# Side chains at the interface of a minibinder and xanthine phosphoribosyltransferase

A tyrosine on a loop marked this site on xanthine phosphoribosyltransferase, a purine salvage enzyme from Pseudomonadota. Near it, a target helix presented an isoleucine and a methionine alongside two arginines.

Target sequence: MSEKYYIGWDDFHRHTKKLAGQIKQAGNFNKIVAVSRGGLLPAGIIAYELDIRNCETINMSSYDNNYDRRPDDKIELHADLSGVDEQTLIIDDLSDSGRTFRILRGMFPKAKFVSVYAKPQGAGEVDIYAERLPDEWIVFPWDL

Starting minibinder, 79 residues: HPITYKEAGAQLLSSGLELMAVLIGKEWAGVPAAINEEYMVKVRGNVNEFLKIDKNDADLIQYHVDRMAELGREIRALN

The two are predicted to dock like this:
């Protein structure tokens, strides 16, 4: 492992506000679905920037693995995912491989898929992202 | 007791997301994209139609649950 790519809290905040501005120019949105856990942090900022009160979460760890689904996982979905449409933002922090967004787009093709960051291999699955990252080990500030 | 509308809805969404993940793997393994797309439409369609039914219609609730299980068997059998 030759290099790590570090993102600081100031960078993350600035990049997430940039993303909020891009989203505002792209359309009108009234619902956020944050991909837990990484999506929770940017979703909080974007909710305030866009004055969106309807916020939900989804845990995708059981669906986006390359391994078999864990046998004892209980997936508790919050009831309002039935209201996902073209005014819904699905938010994650990083689209690495793009697999999470590709799965979700299969069920929610009308939603707008946004992330703060995208790696080259994951950028094609993101509708709006603020910054492209190199294909390196990314160290987020909450991991320190 | 019979499965409720709320319980079936949670089960259908969970199963639907699981089958989307399976279909992505099948496409990578060489299943033609047109076949995968047809199944993605069917899986999504089953959920979307379920959302429109009478919440007290136990037979229709069960029909959509059974339909998802049938789709799951067909999808997992794709080569």
């Amino acid at each position: 492992m030759s290099e790590k790519y570090y993102i600081g809290w100031d960078d993350f905040h600035r990049h997430t506000k940039k993303l909020a501005g891009q989203i505002k120019q792209a359309g009108n949105f009234n619902k956020i679905v944050a991909v837990s856990r990484g999506g929770l942090l940017p979703a909080g900022i974007i909710a305030y920037e866009l004055d969106i009160r309807n916020c939900e979460t989804i845990n995708m760890s059981s669906y986006d693995n390359n391994y078999d689904r864990r046998p004892d996982d209980k997936i508790e979905l919050h009831a309002d995912l039935s209201g996902v449409d073209e005014q819904t933002l699905i938010i994650d922090d990083l689209s690495d491989s793009g697999r999470t967004f590709r799965i979700l787009r299969g069920m929610f093709p009308k939603a707008k898929f946004v992330s703060v960051y995208a790696k080259p291999q994951g950028a094609g699955e993101v509708d709006i992202y603020a910054e492209r990252l190199p294909d390196e080990w990314i160290v987020f500030p909450w991991d320190l | 007791h019979p499965i409720t509308y709320k319980e079936a809805g949670a089960q259908l969404l969970s199963s639907g997301l699981e089958l989307m993940a399976v279909l992505i793997g099948k496409e990578w393994a060489g299943v033609p994209a047109a076949i995968n797309e047809e199944y993605m439409v069917k899986v999504r369609g089953n959920v979307n139609e379920f959302l429109k039914i009478d919440k007290n219609d136990a037979d229709l609730i069960q029909y959509h649950v059974d339909r998802m299980a049938e789709l799951g068997r067909e999808i997992r059998a794709l080569n």

The binder met the target with two helices. Helix 1 lay against target Tyr63 and the helix bearing Ile103 and Met107, while helix 2 reached the end of that helix and nearby loops.

Every structure and every effect on binding described here came from a predictive model's assessment of the interface, and none was measured. In each round, substitutions were made in the template, meaning the best design so far, and the variant was ranked against it.

## Round 1: L17V and I24M

Both substitutions fell in helix 1, where Leu17 had rested against target Tyr63, Ile103 and Met107, and Ile24 against Arg102 and Ile103. Predicted affinity was lower, so the starting design remained the template.

Val17 touched target Met60 and Tyr63 but no longer reached Ile103 or Met107, whereas Met24 kept the old contacts and added Arg99. The shorter reach of valine was a plausible cause, although the two effects were not separated.

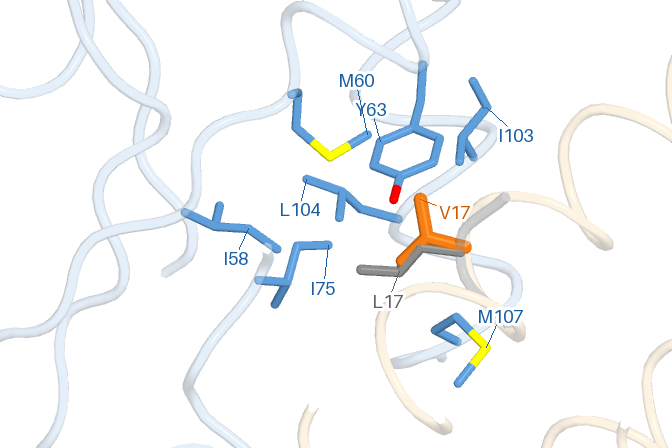
L17V, with the old side chain in gray, the new one in orange, and target residues including Met60, Tyr63, Ile103 and Met107 in blue. In every panel, a dashed line is a polar contact in that particular model; the text counts only contacts that most of the models share.

## Round 2: A21W

Ala21 of helix 1, which touched target Ile103, became tryptophan. This was predicted to diminish binding sharply. The variant could not be placed on the target with confidence, perhaps because an indole ring needed far more room than the methyl group it replaced.

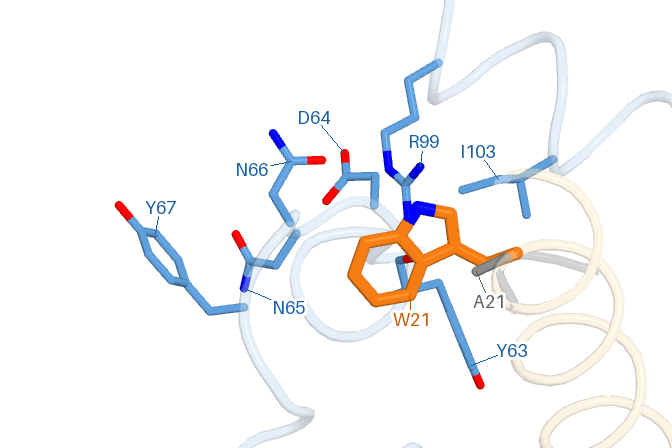
A21W laid onto the template's pose, near target Tyr63, Asn65, Arg99 and Ile103.

## Round 3: L17W and E18W

Tryptophan replaced both binder Leu17, which contacted target Tyr63, Ile103 and Met107, and its neighbor Glu18, which only grazed Tyr63. The pair was far inferior by the score, and no reliable binding geometry emerged. Two adjacent bulky rings may have held helix 1 off the surface, but this round could not assign the loss to either one.

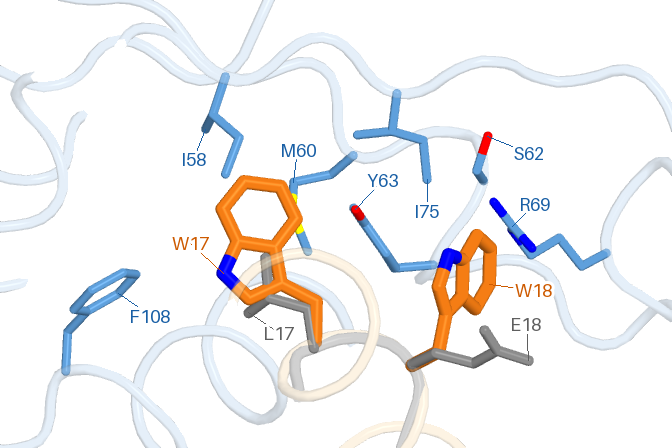
L17W and E18W superimposed on the template's pose, with target Met60, Tyr63, Arg69 and Phe108.

## Round 4: L51E

In helix 2, Leu51 lay against Ser82 of a target loop and was changed to glutamate. Predicted affinity was much lower, and the binder's position became uncertain. A carboxylate is costly to strip of water, so the result suggested that this small contact called for a nonpolar side chain.

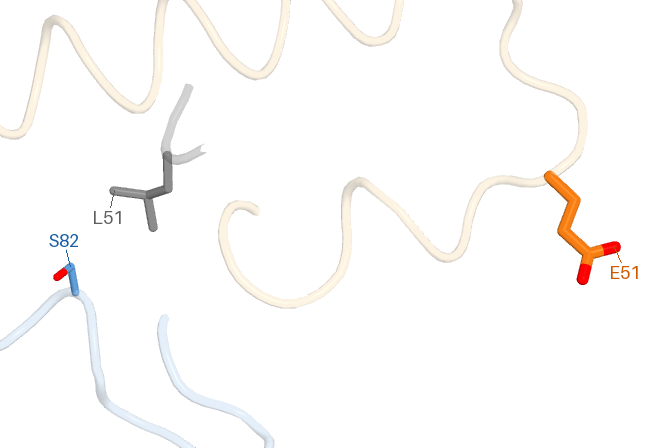
L51E laid onto the template's pose, beside target Ser82.

## Round 5: I24Q and L51T

One residue in each binder helix was made polar: Ile24, which leaned on target Arg102 and Ile103, and Leu51, which met Ser82. Together the substitutions were predicted to diminish binding greatly, and they left no dependable model of the complex. Loss of hydrophobic surface was the likely reason, consistent with round 4, though either position could have been responsible.

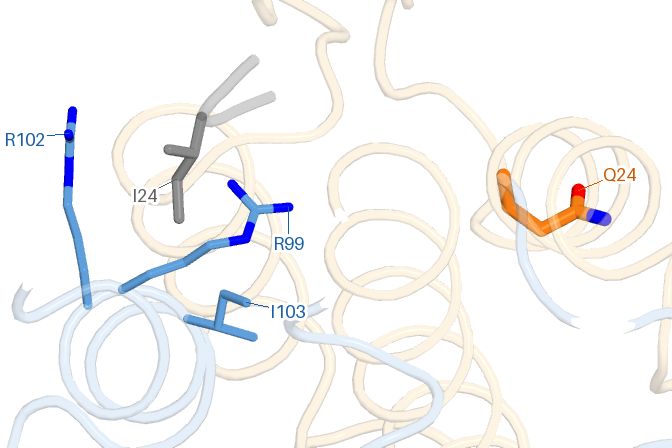
I24Q overlaid on the template's pose, with target Arg99, Arg102 and Ile103.

## Round 6: L17Q

Binder Leu17, set among target Tyr63, Ile103 and Met107, was exchanged for glutamine. By the score, the variant was far inferior, and its contacts could not be trusted. Glutamine is close to leucine in size, which pointed to polarity as the problem: an amide would find few hydrogen-bond partners in this oily patch.

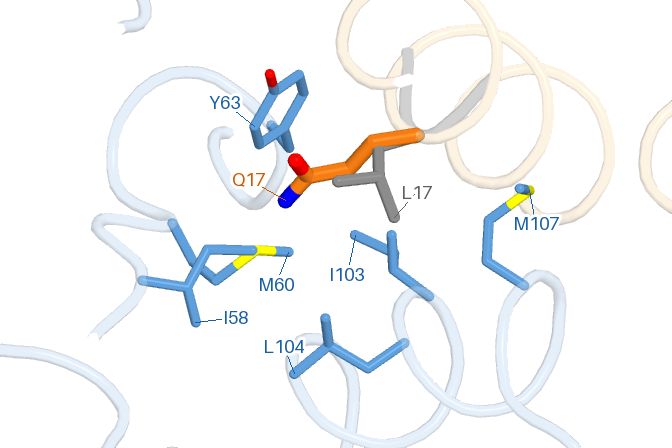
L17Q laid onto the template's pose, among target Met60, Tyr63, Ile103, Leu104 and Met107.

## Round 7: L17D

Aspartate next took the place of the same leucine, facing target Tyr63, Ile103 and Met107. Predicted affinity was far lower, with no convincing placement of the binder. Being branched like leucine probably counted for little once the branch carried a negative charge into hydrophobic surroundings.

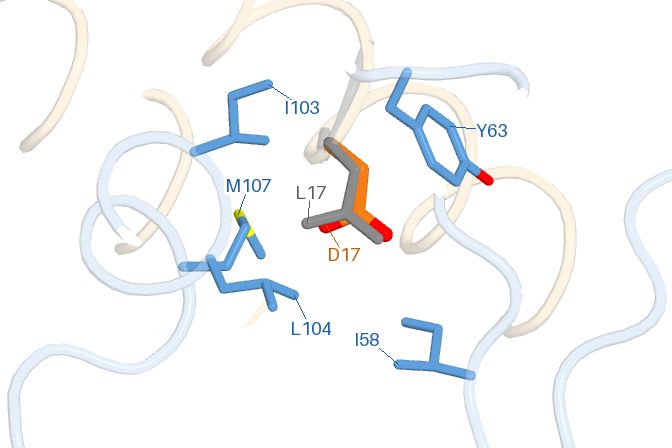
L17D superimposed on the template's pose, with target Tyr63, Ile103, Leu104 and Met107.

## Round 8: V47Y

Val47 in helix 2, which touched target Met107, became tyrosine. The substitution was predicted to boost binding strongly, and this variant became the template.

Tyr47 had the same partner, Met107, so the contacts alone did not explain the size of the gain. Aromatic rings often pair well with methionine, and the larger side chain may have filled space that valine left open.

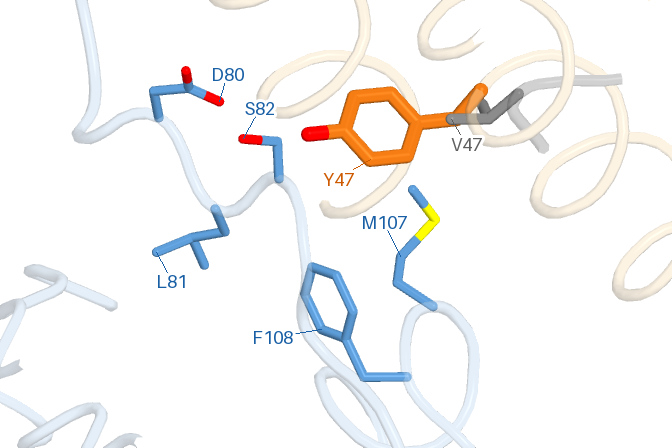
V47Y with target Leu81, Ser82, Met107 and Phe108.

## Round 9: A21S

On the template carrying Tyr47, serine replaced binder Ala21, whose methyl group met target Ile103. The result was superior by the score, and Ser21 was carried forward.

Serine kept the Ile103 contact and formed hydrogen bonds with target Arg99, including one involving the backbone. Unlike the tryptophan of round 2, it apparently supplied a useful polar group while staying small enough to fit.

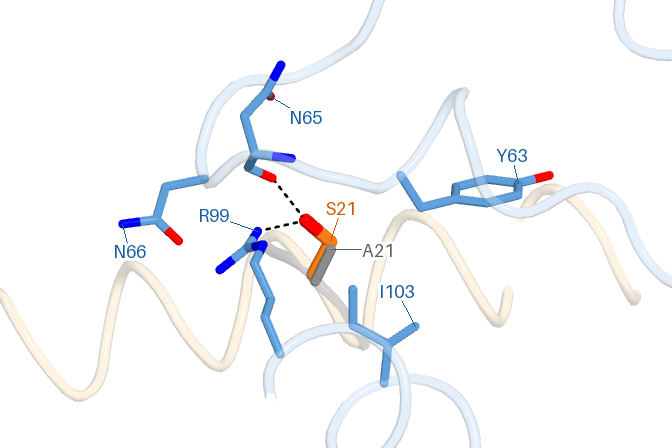
A21S with target Tyr63, Asn65, Asn66, Arg99 and Ile103.

## Round 10: S21N and R44H

Binder Ser21 had bonded to target Arg99 and touched Ile103. Arg44, in helix 2, had hydrogen-bonded to the backbone of target Gly106 and lain along Met107 and Pro109. With asparagine and histidine in their places, predicted affinity was much lower.

Asn21 retained serine's partners and added target Tyr63, while His44 bonded to the Met107 backbone instead of Gly106 and still touched Pro109. Elsewhere, binder Trp28 gained contact with target Arg99, but Ser14 lost a backbone hydrogen bond to Tyr63 and Leu17 left Met60. The binder seemed to have shifted, and the new contacts did not make up the cost.

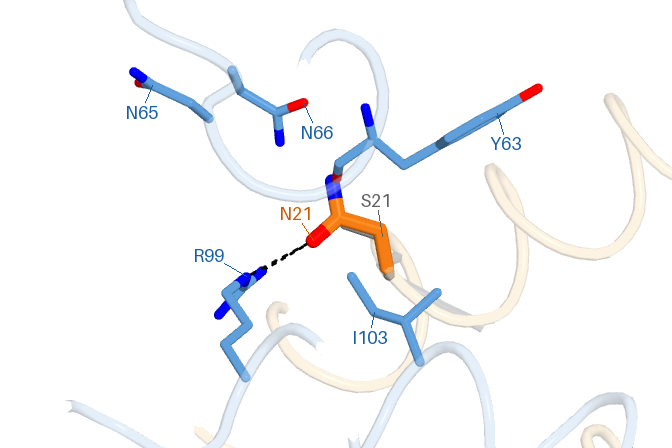
S21N with target Tyr63, Asn65, Asn66, Arg99 and Ile103.

## Round 11: L17P and Y47W

In the current template, Leu17 contacted target Met60, Tyr63, Ile103, Leu104 and Met107, and Tyr47 rested on Met107. Changing them to proline and tryptophan was predicted to diminish binding severely, and the complex could not be modelled reliably. Proline lacks the backbone NH needed within a helix and may have distorted helix 1. The effect of Trp47 alone remained unknown.

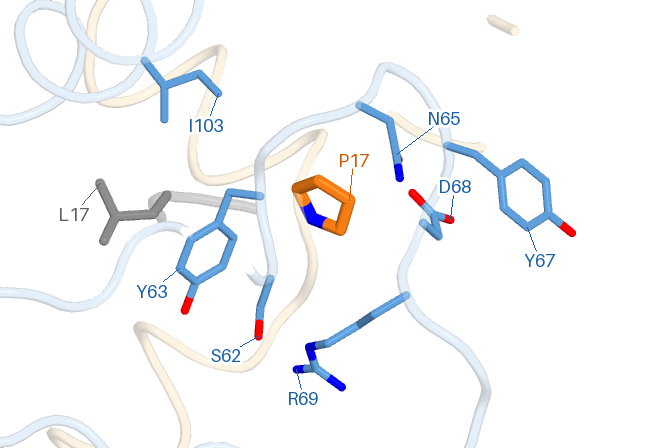
L17P laid onto the template's pose, near target Tyr63, Tyr67, Arg69 and Ile103.

## Round 12: L17W

This time tryptophan was introduced only at binder position 17, where leucine had met target Met60, Tyr63, Ile103, Leu104 and Met107. The variant proved far inferior by the score and had no well-defined position on the target. The loss therefore did not require the E18W of round 3. Hydrophobicity alone seemed insufficient here, with size and shape also mattering.

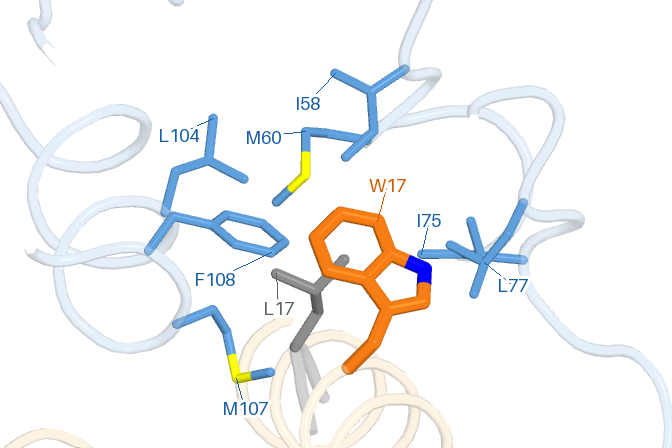
L17W with target Ile58, Met60, Leu104, Met107 and Phe108.

## Round 13: E18D

Glu18 of helix 1 now lay against target Tyr63 and Arg69 and formed a salt bridge with the latter. Shortening it to aspartate left predicted affinity about the same, and the template was kept. Asp18 touched both residues without making the salt bridge, which suggested that this ion pair contributed little, as is common where water can compete.

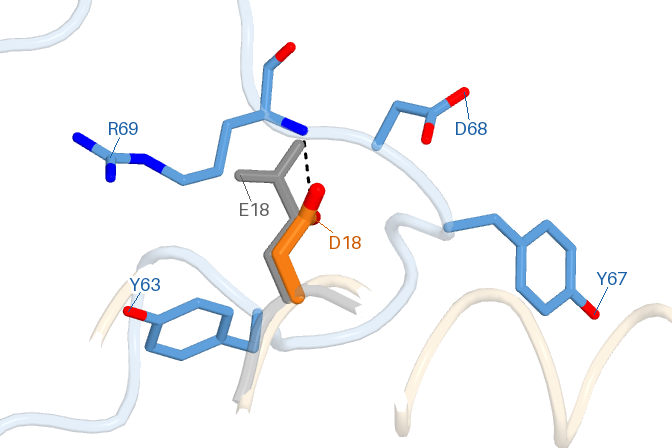
E18D with target Tyr63, Tyr67, Asp68 and Arg69.

## Round 14: G25Q and R44V

Gly25 in helix 1 had no consistent partner, while binder Arg44 bonded to the target's Gly106 backbone and touched Met107 and Pro109. Glutamine and valine at these positions were predicted to diminish binding markedly, and no trustworthy arrangement was found. Valine has neither arginine's reach nor its side-chain hydrogen-bond donors, a plausible explanation, although Gln25 may have contributed.

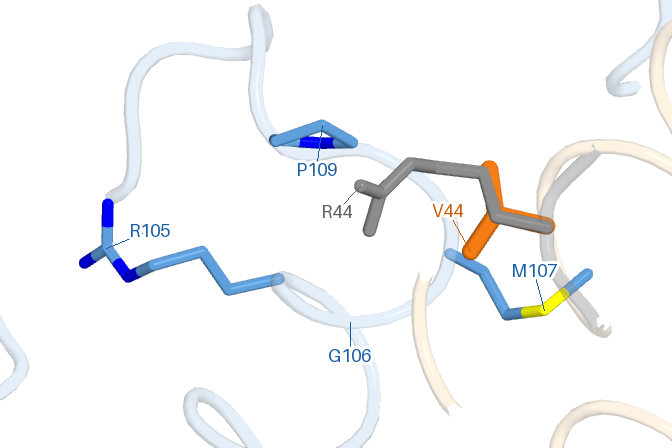
R44V overlaid on the template's pose, with target Arg105, Gly106, Met107 and Pro109.

## Round 15: S14A and G25D

In helix 1, Ser14, which hydrogen-bonded to target Tyr63, became alanine, and Gly25, which lacked a lasting contact, became aspartate. The variant was roughly level by the score and was not adopted.

Ala14 merely brushed Tyr63, and Asp25 formed a salt bridge with target Arg99. Either a loss and a gain cancelled, or neither interaction mattered much.

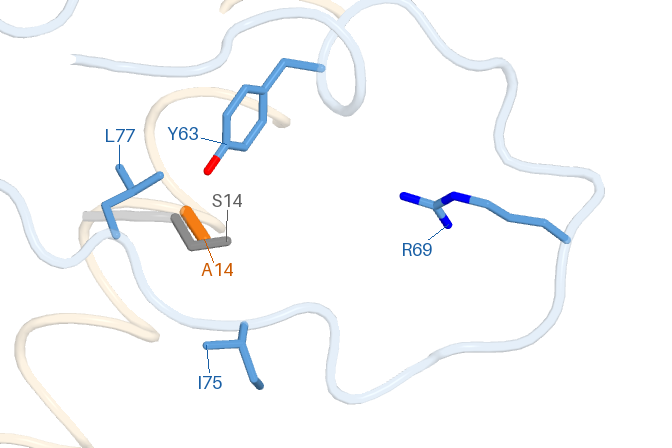
S14A with target Tyr63, Arg69, Ile75 and Leu77.

## Round 16: S14Y and M20W

Aromatic residues replaced binder Ser14, the hydrogen-bond partner of target Tyr63, and binder Met20, which covered target Ile103, Gly106 and Met107. Predicted affinity was far lower, and the docking became too uncertain to read. Either ring might have crowded the interface, since both took the place of slimmer side chains already touching the target.

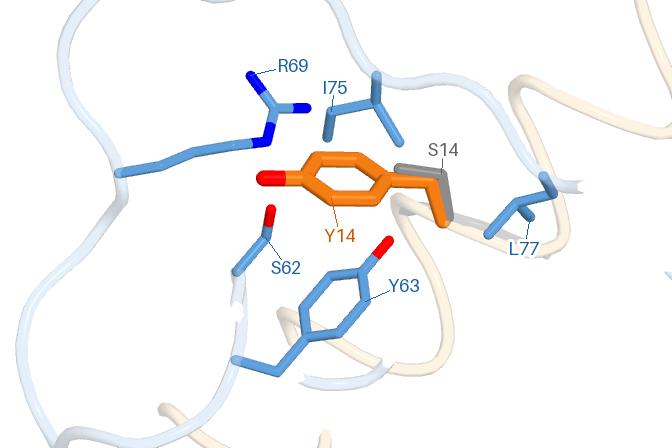
S14Y laid onto the template's pose, near target Tyr63, Arg69, Ile75 and Leu77.

## Round 17: W28E and M40R

Trp28 in helix 1 had touched target Asn66, while Met40 in helix 2 had no persistent contact with the target. Replacing them with glutamate and arginine was predicted to boost binding, and both substitutions entered the template.

Glu28 only skimmed target Arg99 and Arg102, and Arg40 found no regular partner on the target. Binder Ser21 gained a hydrogen bond to the Tyr63 backbone and Ile24 reached Arg99, while Ser14 lost its backbone hydrogen bond to Tyr63. A negative charge near two target arginines may have helped, but the contacts gave no clear explanation and neither substitution was tested alone.

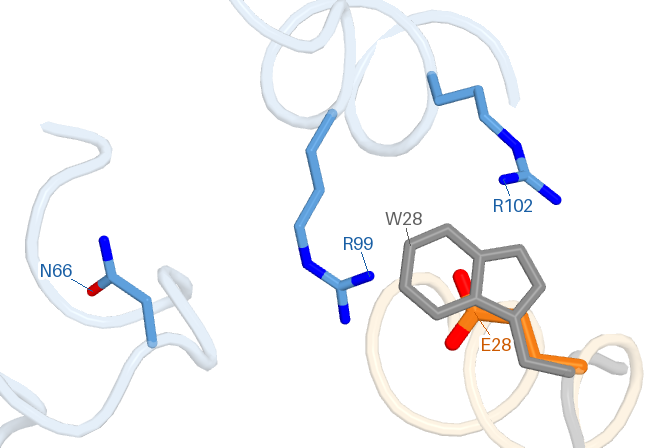
W28E with target Asn66, Arg99 and Arg102.

## Round 18: E18D and R44K

Both substitutions preserved charge. Binder Glu18 had rested on target Tyr63, and Arg44 had bonded to the Gly106 backbone while touching Met107 and Pro109. The variant was inferior by the score and was set aside.

Asp18 still met Tyr63 and Lys44 still met Met107 and Pro109, but the bond to Gly106 was gone. Because E18D had been neutral on an earlier template, R44K was the likelier cause, suggesting that arginine's hydrogen-bonding geometry mattered beyond its charge.

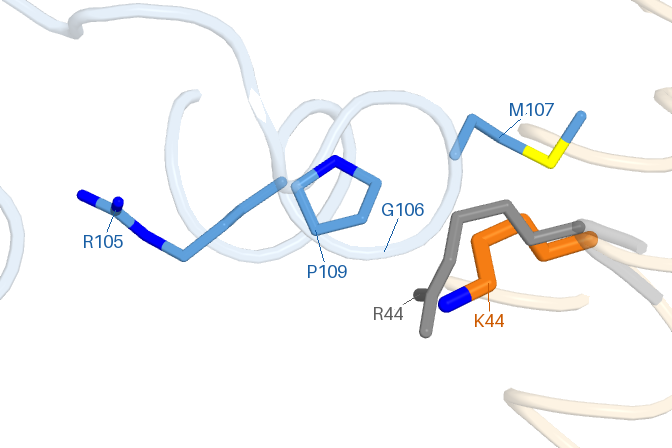
R44K with target Arg105, Gly106, Met107 and Pro109.

## The best design and what the predictions favored

The best design was the template from round 17, carrying A21S, W28E, M40R and V47Y. Its predicted affinity was much higher than that of the starting design, and its interface was modelled with confidence.

Final sequence: HPITYKEAGAQLLSSGLELMSVLIGKEEAGVPAAINEEYRVKVRGNYNEFLKIDKNDADLIQYHVDRMAELGREIRALN

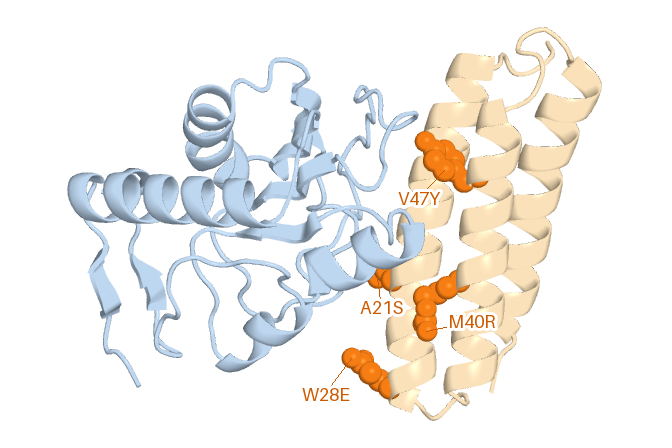
The final complex, with the target in pale blue, the binder in pale orange, and side chains that differ from the start as orange spheres.

The predictions favored a closely fitted hydrophobic surface over target Ile103 and Met107. At its center was binder Leu17, for which every replacement tried, alone or in a pair, ranked lower. Leu13, Met20 and Ile24 extended that surface along helix 1, though their individual roles were not isolated. On helix 2, tyrosine was much preferred to valine at position 47, and leucine to glutamate at 51.

Around this core, the favored polar residues were a small serine at binder position 21, bonding to target Arg99, and an arginine at 44, reaching the Gly106 backbone. Glu28 and Arg40 were favored as a pair. Binder Glu27 kept its salt bridge with target Arg102 but was never varied, and positions 14, 18 and 25 tolerated some change.

The predictions argued against polar, charged or oversized side chains at binder position 17, a large ring at 21 and a negative charge at 51. On the less direct evidence of paired substitutions, they also disfavored proline at 17, aromatic residues at 14 and 20 together, and giving up Arg44.